Client: The target is a bacterial heme-binding protein: MVFTLKKLAYSFCFFLLEFSIAGKVRAADPIVTVNVISEAGAKQAIEAAEQTAQKLHAPCAIAVVDRSGILVALLKMDGVRDGSPDLAIGKARTSALLQRPSAETETNVNEGRTAFVTSGFMALRGGVPLMAGKEIVGAIGIAGLNKDTDVTIANAAAAAFATTTGTQPVSR

The starting binder is a nanobody: DVQLQASGGGSVQAGGSLRLSCVASQNLPYNTAVGWYRQVPGSQRERVALIFDDIGLYAGSVEGRFTISRDNAKNSIYLQMNNLKPEDSAVYYCRAQKDDVYWGQGTQVTVSS

Backbone model:
């Protein structure tokens, strides 16, 4: 009789232990959190682009859009053509919404995807994503002297912007 | 995994010059943003200079006095600091971003009146 009660005690404890370790499955969250570029971040990206353009003697229009392609800030440097601001905005919008440099979109069109020109995206190089770590938070677009200089300015500004996100030592 | 070794700090009179060096344990591609930051006690680190694809960008307070450069054959980044002022006194850190962000150890710069 004593041995039978001990076996029941071990079996009961074992069942209670198994129930204690069951994990819970959670449903997919119906919303997500994303980072978006701030006004301050846009100004910093524009400042880096402007400094680069000055060093290259290549005045340009500089546009920063958020990740939805909505204009956040625009700088028209003196000496650019009046069409450059709209080009800069369009290049930035393409880069933000397609989540890649607008140069890739231009290459696709030039290599035979010509129907893409009906999409409403500007297939011109000079737009580059603005990154916080691996996350796209906006894009910058450059339109000025020529298409290759536009890309150089955009890439330098994006690199400078990336150094301002998440790299500060904790001050508190 | 990248290691950065900073050197070249020291004490100098106002108007003097110093050259900081930062040696990386690995080759840093030209599309890697590399820079110098400085910090005074009780303050956040501030970006002083950045180099990307041989283009140097500078904080307004050092523009025209400091020059950043790189020598990829030596895996090295340099900061030439001319016309130094007492307000340039700080610990200077080099930083590189590859897959992750890497910091060098600090090198002290002290500029006396």
């Amino acid at each position: 009789m004593v041995f039978t009660l001990k076996k029941l005690a071990y079996s009961f404890c074992f069942f209670l232990l198994e129930f204690s370790i069951a994990g819970k499955v959670r449903a997919a969250d119906p919303i997500v959190t994303v980072n978006v570029i701030s006004e301050a971040g846009a100004k910093q990206a524009i400042e880096a682009a402007e400094q680069t353009a000055q060093k290259l003697h290549a005045p340009c229009a500089i546009a920063v859009v958020d990740r939805s392609g909505i204009l956040v800030a625009l700088l028209k440097m003196d000496g650019v053509r009046d069409g450059s601001p709209d080009l800069a905005i369009g290049k930035a919008r393409t880069s933000a919404l397609l989540q890649r440099p607008s140069a890739e979109t231009e290459t696709n069109v030039n290599e035979g995807r010509t129907a893409f020109v009906t999409s409403g995206f500007m297939a011109l190089r000079g737009g580059v994503p603005l990154m916080a770590g691996k996350e796209i938070v906006g894009a910058i677009g450059i339109a000025g002297l020529n298409k290759d200089t536009d890309v150089t300015i955009a890439n330098a500004a994006a690199a400078a912007f990336a150094t301002t996100t998440g790299t500060q030592p904790v001050s508190r | 995994d990248v290691q950065l070794q900073a050197s070249g700090g020291g004490s100098v009179q106002a108007g003097g010059s110093l050259r900081l060096s930062c040696v990386a344990s690995q080759n840093l591609p030209y599309n890697t943003a590399v820079g110098w930051y400085r910090q005074v006690p009780g303050s956040q680190r501030e970006r002083v200079a950045l180099i990307f694809d041989d283009i140097g960008l500078y904080a307004g307070s050092v523009e025209g006095r400091f020059t950043i450069s790189r020598d990829n054959a030596k895996n090295s980044i340099y900061l030439q600091m001319n016309n130094l002022k007492p307000e340039d006194s700080a610990v200077y850190y080099c930083r590189a971003q590859k897959d992750d962000v890497y910091w060098g150890q600090g090198t002290q710069v002290t500029v006396s009146s």

Where do they meet?

Consultant: On the target's helical stretches A48 to L56 and T152 to T165, and the loop that follows, around P169. The nanobody approaches with CDR2, CDR3 and framework residues Y37, R45 and R47. Numbering is sequential along each chain, with no antibody scheme. All structures and binding effects here come from evaluating computer models, and none is measured.

Client: What about A33->G + L50->Q? The binder's A33, in CDR1, grazes target A159 and T163, while L50, in CDR2, rests on A160 and T163.

Consultant: That candidate is predicted to impair binding severely, and no reliable pose emerges. Glutamine may be too polar for this alanine-rich surface, or glycine may loosen CDR1. The pair cannot be separated.

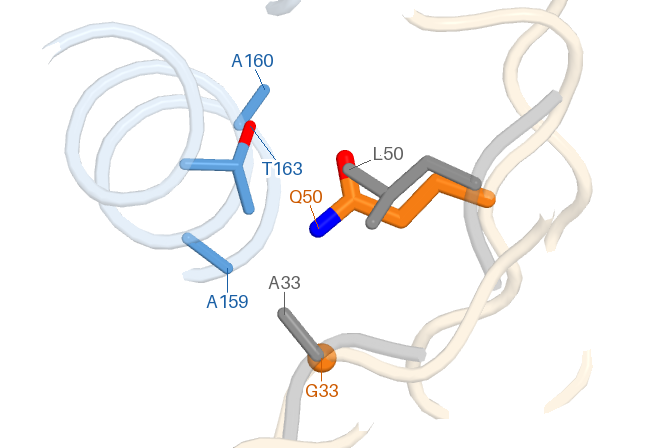
A33->G + L50->Q near target A159, A160 and T163, with old side chains gray, new ones orange and target residues blue. These views use one predicted model apiece and draw its polar contacts as dashes; the text follows the consensus of the predictions, so the two can differ.

Client: And L50->V + F52->L? The binder's F52, also in CDR2, lies across target N155, A156 and A159.

Consultant: Binding is predicted to be greatly impaired, again without a dependable pose. Both positions stay hydrophobic but shrink, so they may no longer reach the target's short side chains.

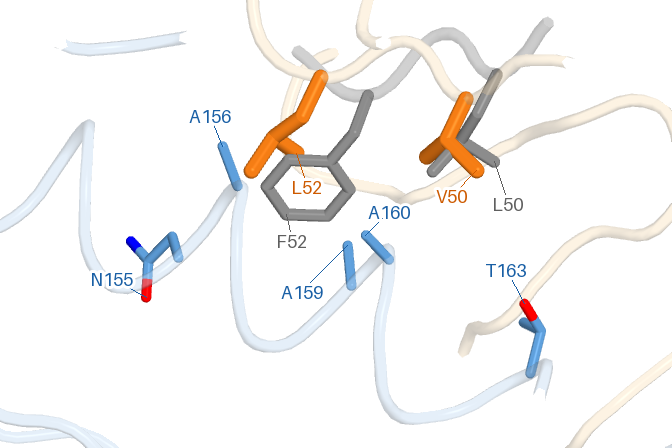
L50->V + F52->L beside target N155, A156, A159, A160 and T163.

Client: Take Y58->F + R95->F. In CDR2, Y58 makes a backbone hydrogen bond with target Q51 and leans on K55. In CDR3, R95 lies against target T163.

Consultant: This is predicted to improve binding, and becomes the current lead. F58 keeps the hydrogen bond but leaves K55, and F95 still covers T163. The binder's Y37 gains a hydrogen bond to T163, I55 reaches target L56, and L57 reaches A48. A neutral ring may suit threonine's methyl group better than arginine does, though either substitution could be responsible.

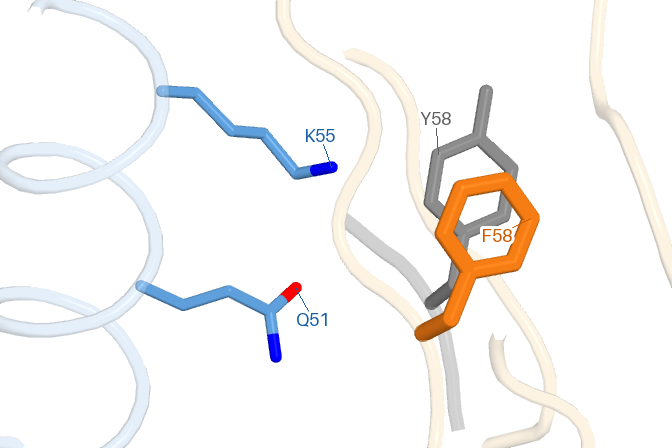
Y58->F with target Q51 and K55.

Client: What does G56->I do? That CDR2 glycine has a backbone hydrogen bond with target K55.

Consultant: It is predicted to leave binding about the same, so it is not kept. I56 only brushes K55. The binder's I55 picks up target A156, but L57 loses T52 and Q97 loses T163, so gains and losses may cancel.

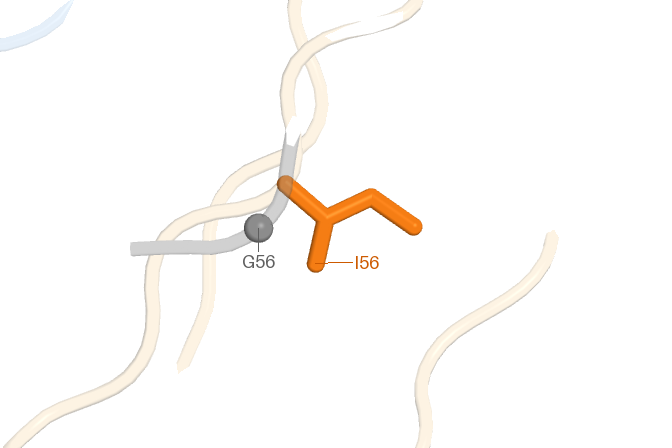
G56->I, with no target residue near enough to draw.

Client: How about I55->L + D100->N? The binder's I55, in CDR2, sits against target T52, K55 and L56. D100, in CDR3, has no lasting contact.

Consultant: The pair is predicted to impair binding sharply, and the model cannot place the binder with confidence. Leucine branches farther from the backbone than isoleucine and may fit less well, but an indirect effect of removing D100's charge is also possible.

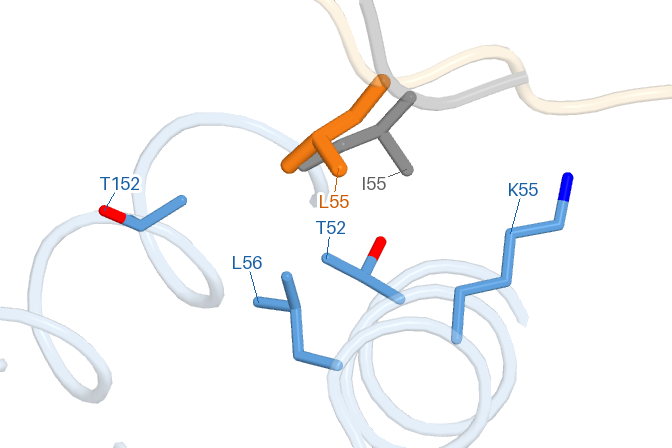
I55->L among target T52, K55, L56 and T152.

Client: And Q97->I, where the CDR3 glutamine rests on target A162 and T163?

Consultant: It is predicted to impair binding. I97 settles on A159 instead, the binder's F52 loses that same alanine, and R47 gains packing against T163. The branched side chain seems to compete with F52 while giving up glutamine's contacts.

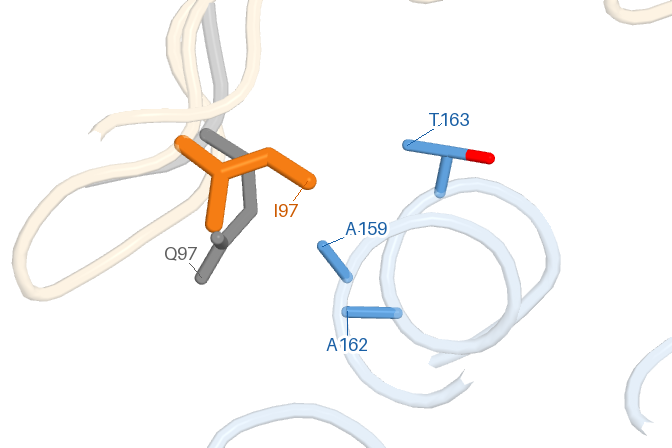
Q97->I near target A159, A162 and T163.

Client: What about I55->L + F58->L? I55 still meets target T52, K55 and L56, and F58 has its backbone bond with Q51.

Consultant: This too is predicted to impair binding. L58 preserves the bond, but L55 holds only target L56. That suggests isoleucine's shape matters, although the loss of the ring at 58 may contribute.

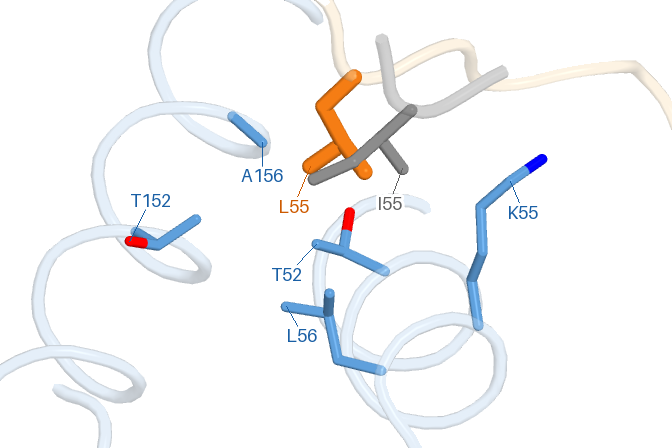
I55->L beside target T52, K55, L56, T152 and A156.

Client: Consider L50->M + F58->A. In the current lead, L50 rests on target A160, and F58 bonds with Q51.

Consultant: Predicted binding is essentially unchanged, and the current lead stays. M50 still covers A160, while A58 is only just in contact with Q51. Methionine plausibly supplies the same nonpolar reach as leucine, and the ring at 58 looks dispensable, at least in this pairing.

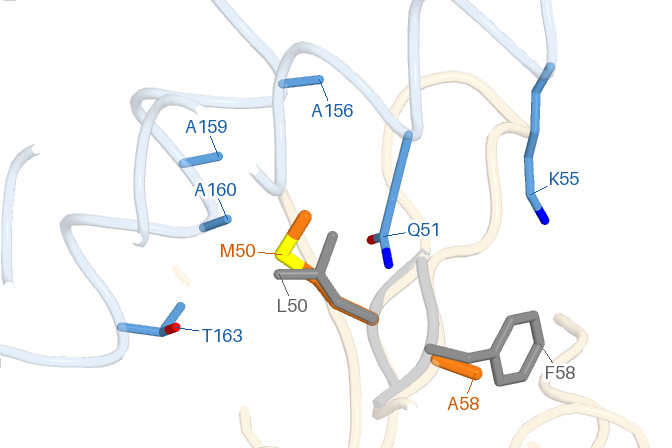
L50->M + F58->A with target Q51, K55, A156, A159, A160 and T163.

Client: What happens with A33->I alone? The alanine now just skims target A159.

Consultant: It is predicted to impair binding heavily, with no trustworthy pose. A light contact need not mean spare room: isoleucine probably crowds the helix or the binder's own neighboring side chains.

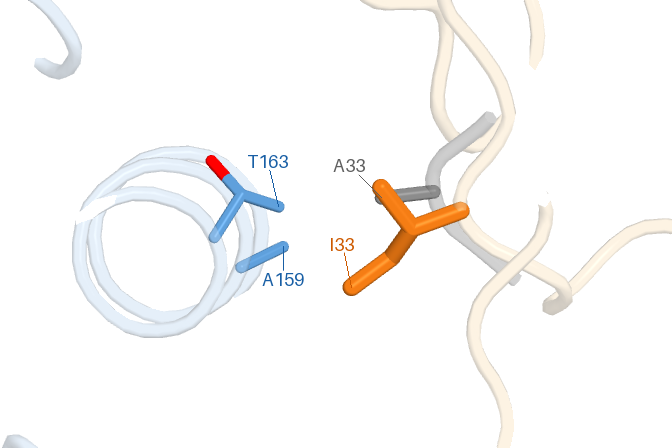
A33->I near target A159 and T163.

Client: And L50->R + F95->S, changing the residues that cover target A160 and T163?

Consultant: Binding is predicted to be strongly impaired, and no convincing complex forms in the model. Arginine would put a charge against alanine, while serine would strip away the ring's packing surface. Either could be costly.

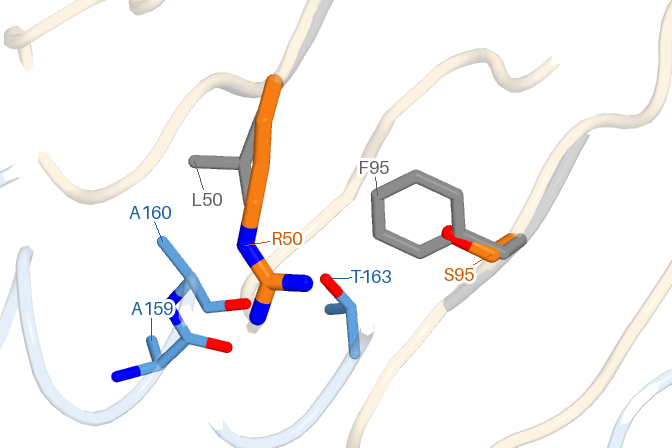
L50->R + F95->S overlaid on the earlier design's pose, with target A159, A160 and T163.

Client: How does Y30->R + D53->E fare? Neither Y30, in CDR1, nor D53, in CDR2, touches the target consistently.

Consultant: The candidate is predicted to improve binding and takes over as the current lead. Neither new residue makes a lasting contact, and the binder's Y37 even loses a hydrogen bond to target T163. The contacts do not explain the gain.

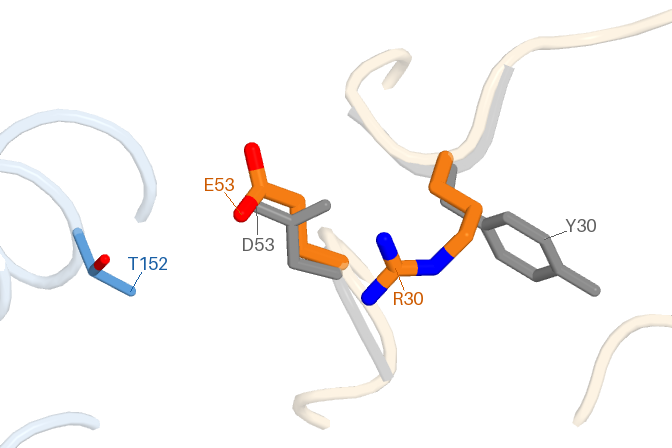
Y30->R + D53->E, with target T152.

Client: What of F52->H + F95->Q? F52 spans target N155, A156 and A159, and F95 covers T163.

Consultant: They are predicted to impair binding substantially. H52 keeps N155 and A159 but loses A156, Q95 still meets T163, and the binder's Y37 regains its hydrogen bond there. With most contacts surviving, the likely cost is trading nonpolar rings for polar groups, at one position or both.

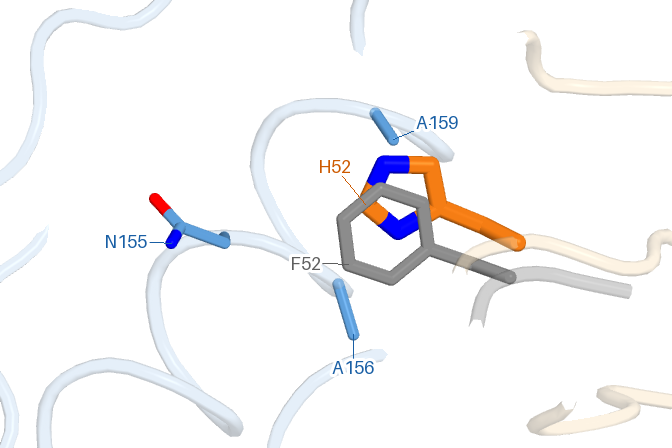
F52->H against target N155, A156 and A159.

Client: Suppose G56->I is made on this current lead, where the glycine still has its backbone bond with target K55.

Consultant: Here it is predicted to improve binding, and is carried forward. I56 itself hardly reaches K55, but the binder's I55 adds target T152 and A156, and Y37 recovers its bond to T163. Isoleucine may restrain CDR2 and help seat its neighbor. Since it was neutral earlier, the benefit appears to depend on the surrounding sequence.

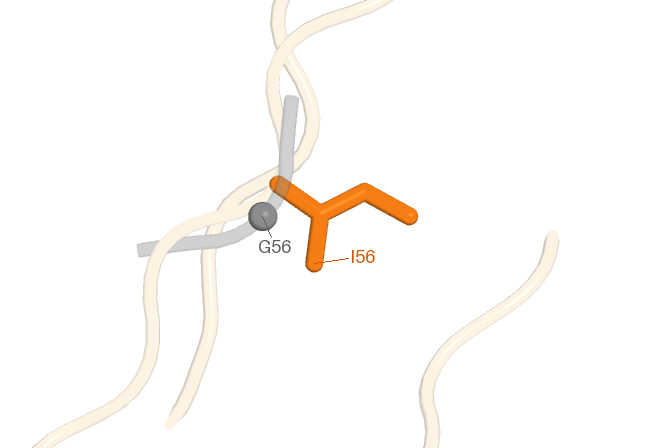
G56->I, with no target residue within drawing range.

Client: And L50->G + V101->T? L50 covers target A160, and V101, in CDR3, rests on T163 and G166.

Consultant: A large impairment of binding is predicted, with no well-defined pose. Glycine removes the side chain over A160, and threonine puts a hydroxyl where valine has a methyl. Both plausibly erode nonpolar packing.

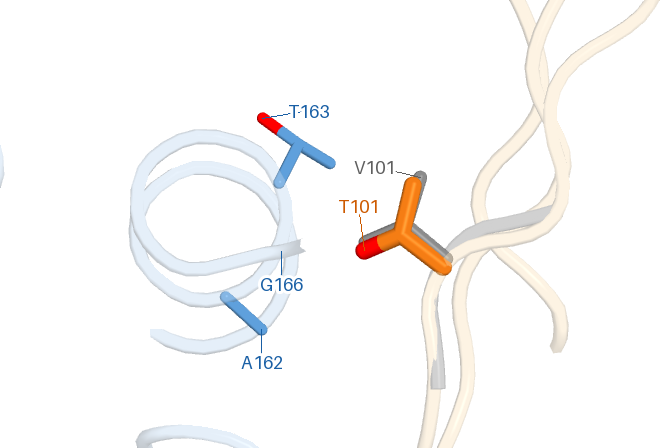
V101->T overlaid on the earlier design's pose, with target A162, T163 and G166.

Client: What about I56->G + F58->Y, restoring the starting residues? I56 now only brushes target K55, and F58 only brushes Q51.

Consultant: The reversal is predicted to impair binding. Backbone hydrogen bonds to K55 and Q51 return, but the binder's I55 loses T152 and A156, and L57 loses K55. CDR2's packing seems worth more than those bonds.

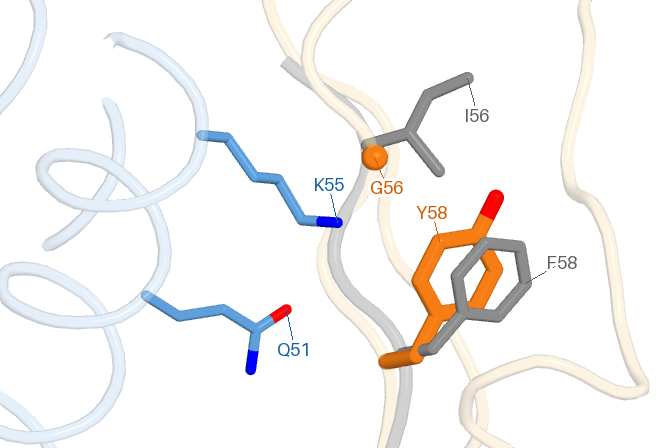
I56->G + F58->Y beside target Q51 and K55.

Client: How about F52->L + L57->F? F52 lies on target N155, A156 and A159, and L57, in CDR2, on A48, Q51 and K55.

Consultant: This is predicted to impair binding drastically, leaving the pose uncertain. Leucine may cover too little at 52, or phenylalanine may be too bulky at 57.

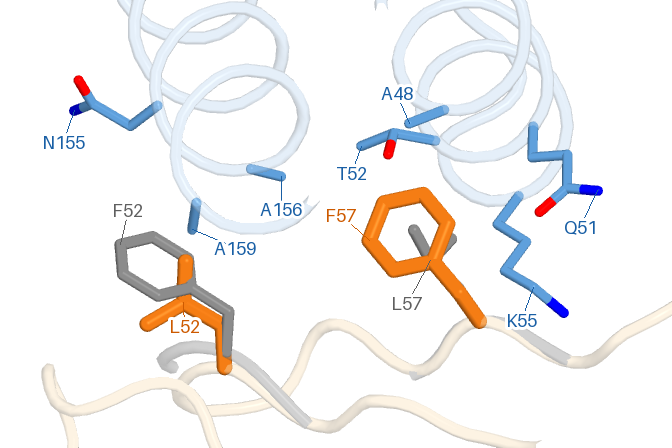
F52->L + L57->F overlaid on the earlier design's pose, with target A48, Q51, T52, K55, N155, A156 and A159.

Client: And L57->T, changing only the leucine on target A48, Q51 and K55?

Consultant: By itself it is predicted to impair binding severely, with no credible pose. Threonine is shorter and more polar, and probably cannot span those helical turns.

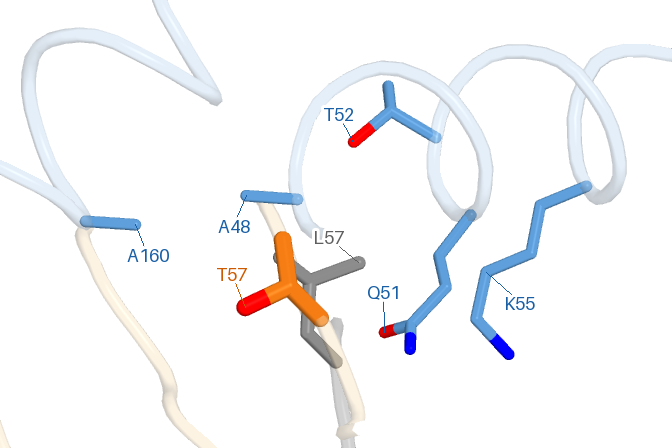
L57->T near target A48, Q51, T52, K55 and A160.

Client: Which design comes out best overall?

Consultant: The one carrying Y30->R + D53->E + G56->I + Y58->F + R95->F: DVQLQASGGGSVQAGGSLRLSCVASQNLPRNTAVGWYRQVPGSQRERVALIFEDIILFAGSVEGRFTISRDNAKNSIYLQMNNLKPEDSAVYYCFAQKDDVYWGQGTQVTVSS

It is predicted to bind far better than the start, with a confidently modelled interface.

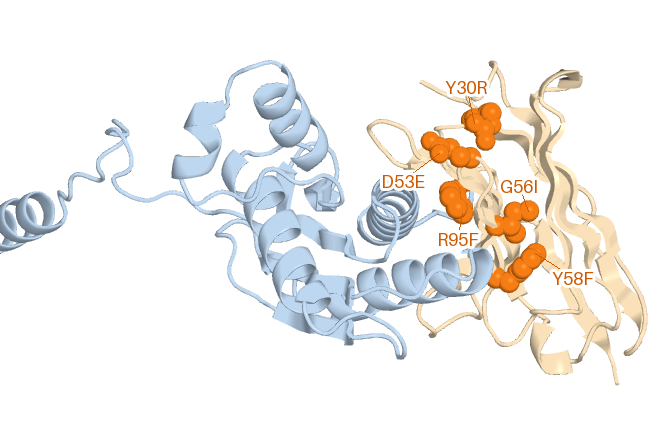
The whole final complex, target pale blue and binder pale orange, with side chains that differ from the start as orange spheres.

Client: So what does this target want from a binder?

Consultant: The predictions favor well-fitted nonpolar side chains against its helices. In CDR2, that means leucine or perhaps methionine at 50 over target A160, phenylalanine at 52 across N155, A156 and A159, isoleucine at 55 against T52, L56, T152 and A156, and leucine at 57 along A48, Q51 and K55. Isoleucine at 56 can help indirectly, while 58 seems more forgiving. In CDR3, they favor F95, Q97 and V101 around target T163.

The framework, unchanged throughout, supplies polar anchors in the model. Y37 and R47 hydrogen-bond to target T163, R47 also to the A160 backbone, and R45 and W103 to the backbones of G166 and T167. E63 forms a salt bridge with K55, and R45, Y93 and W103 pack around P169.

The predictions argue against bulk at 33, isoleucine at 97 and a short polar residue at 57. They also disfavor smaller or polar residues at 50, 52 and 95, and leucine at 55, though that evidence comes only from paired substitutions.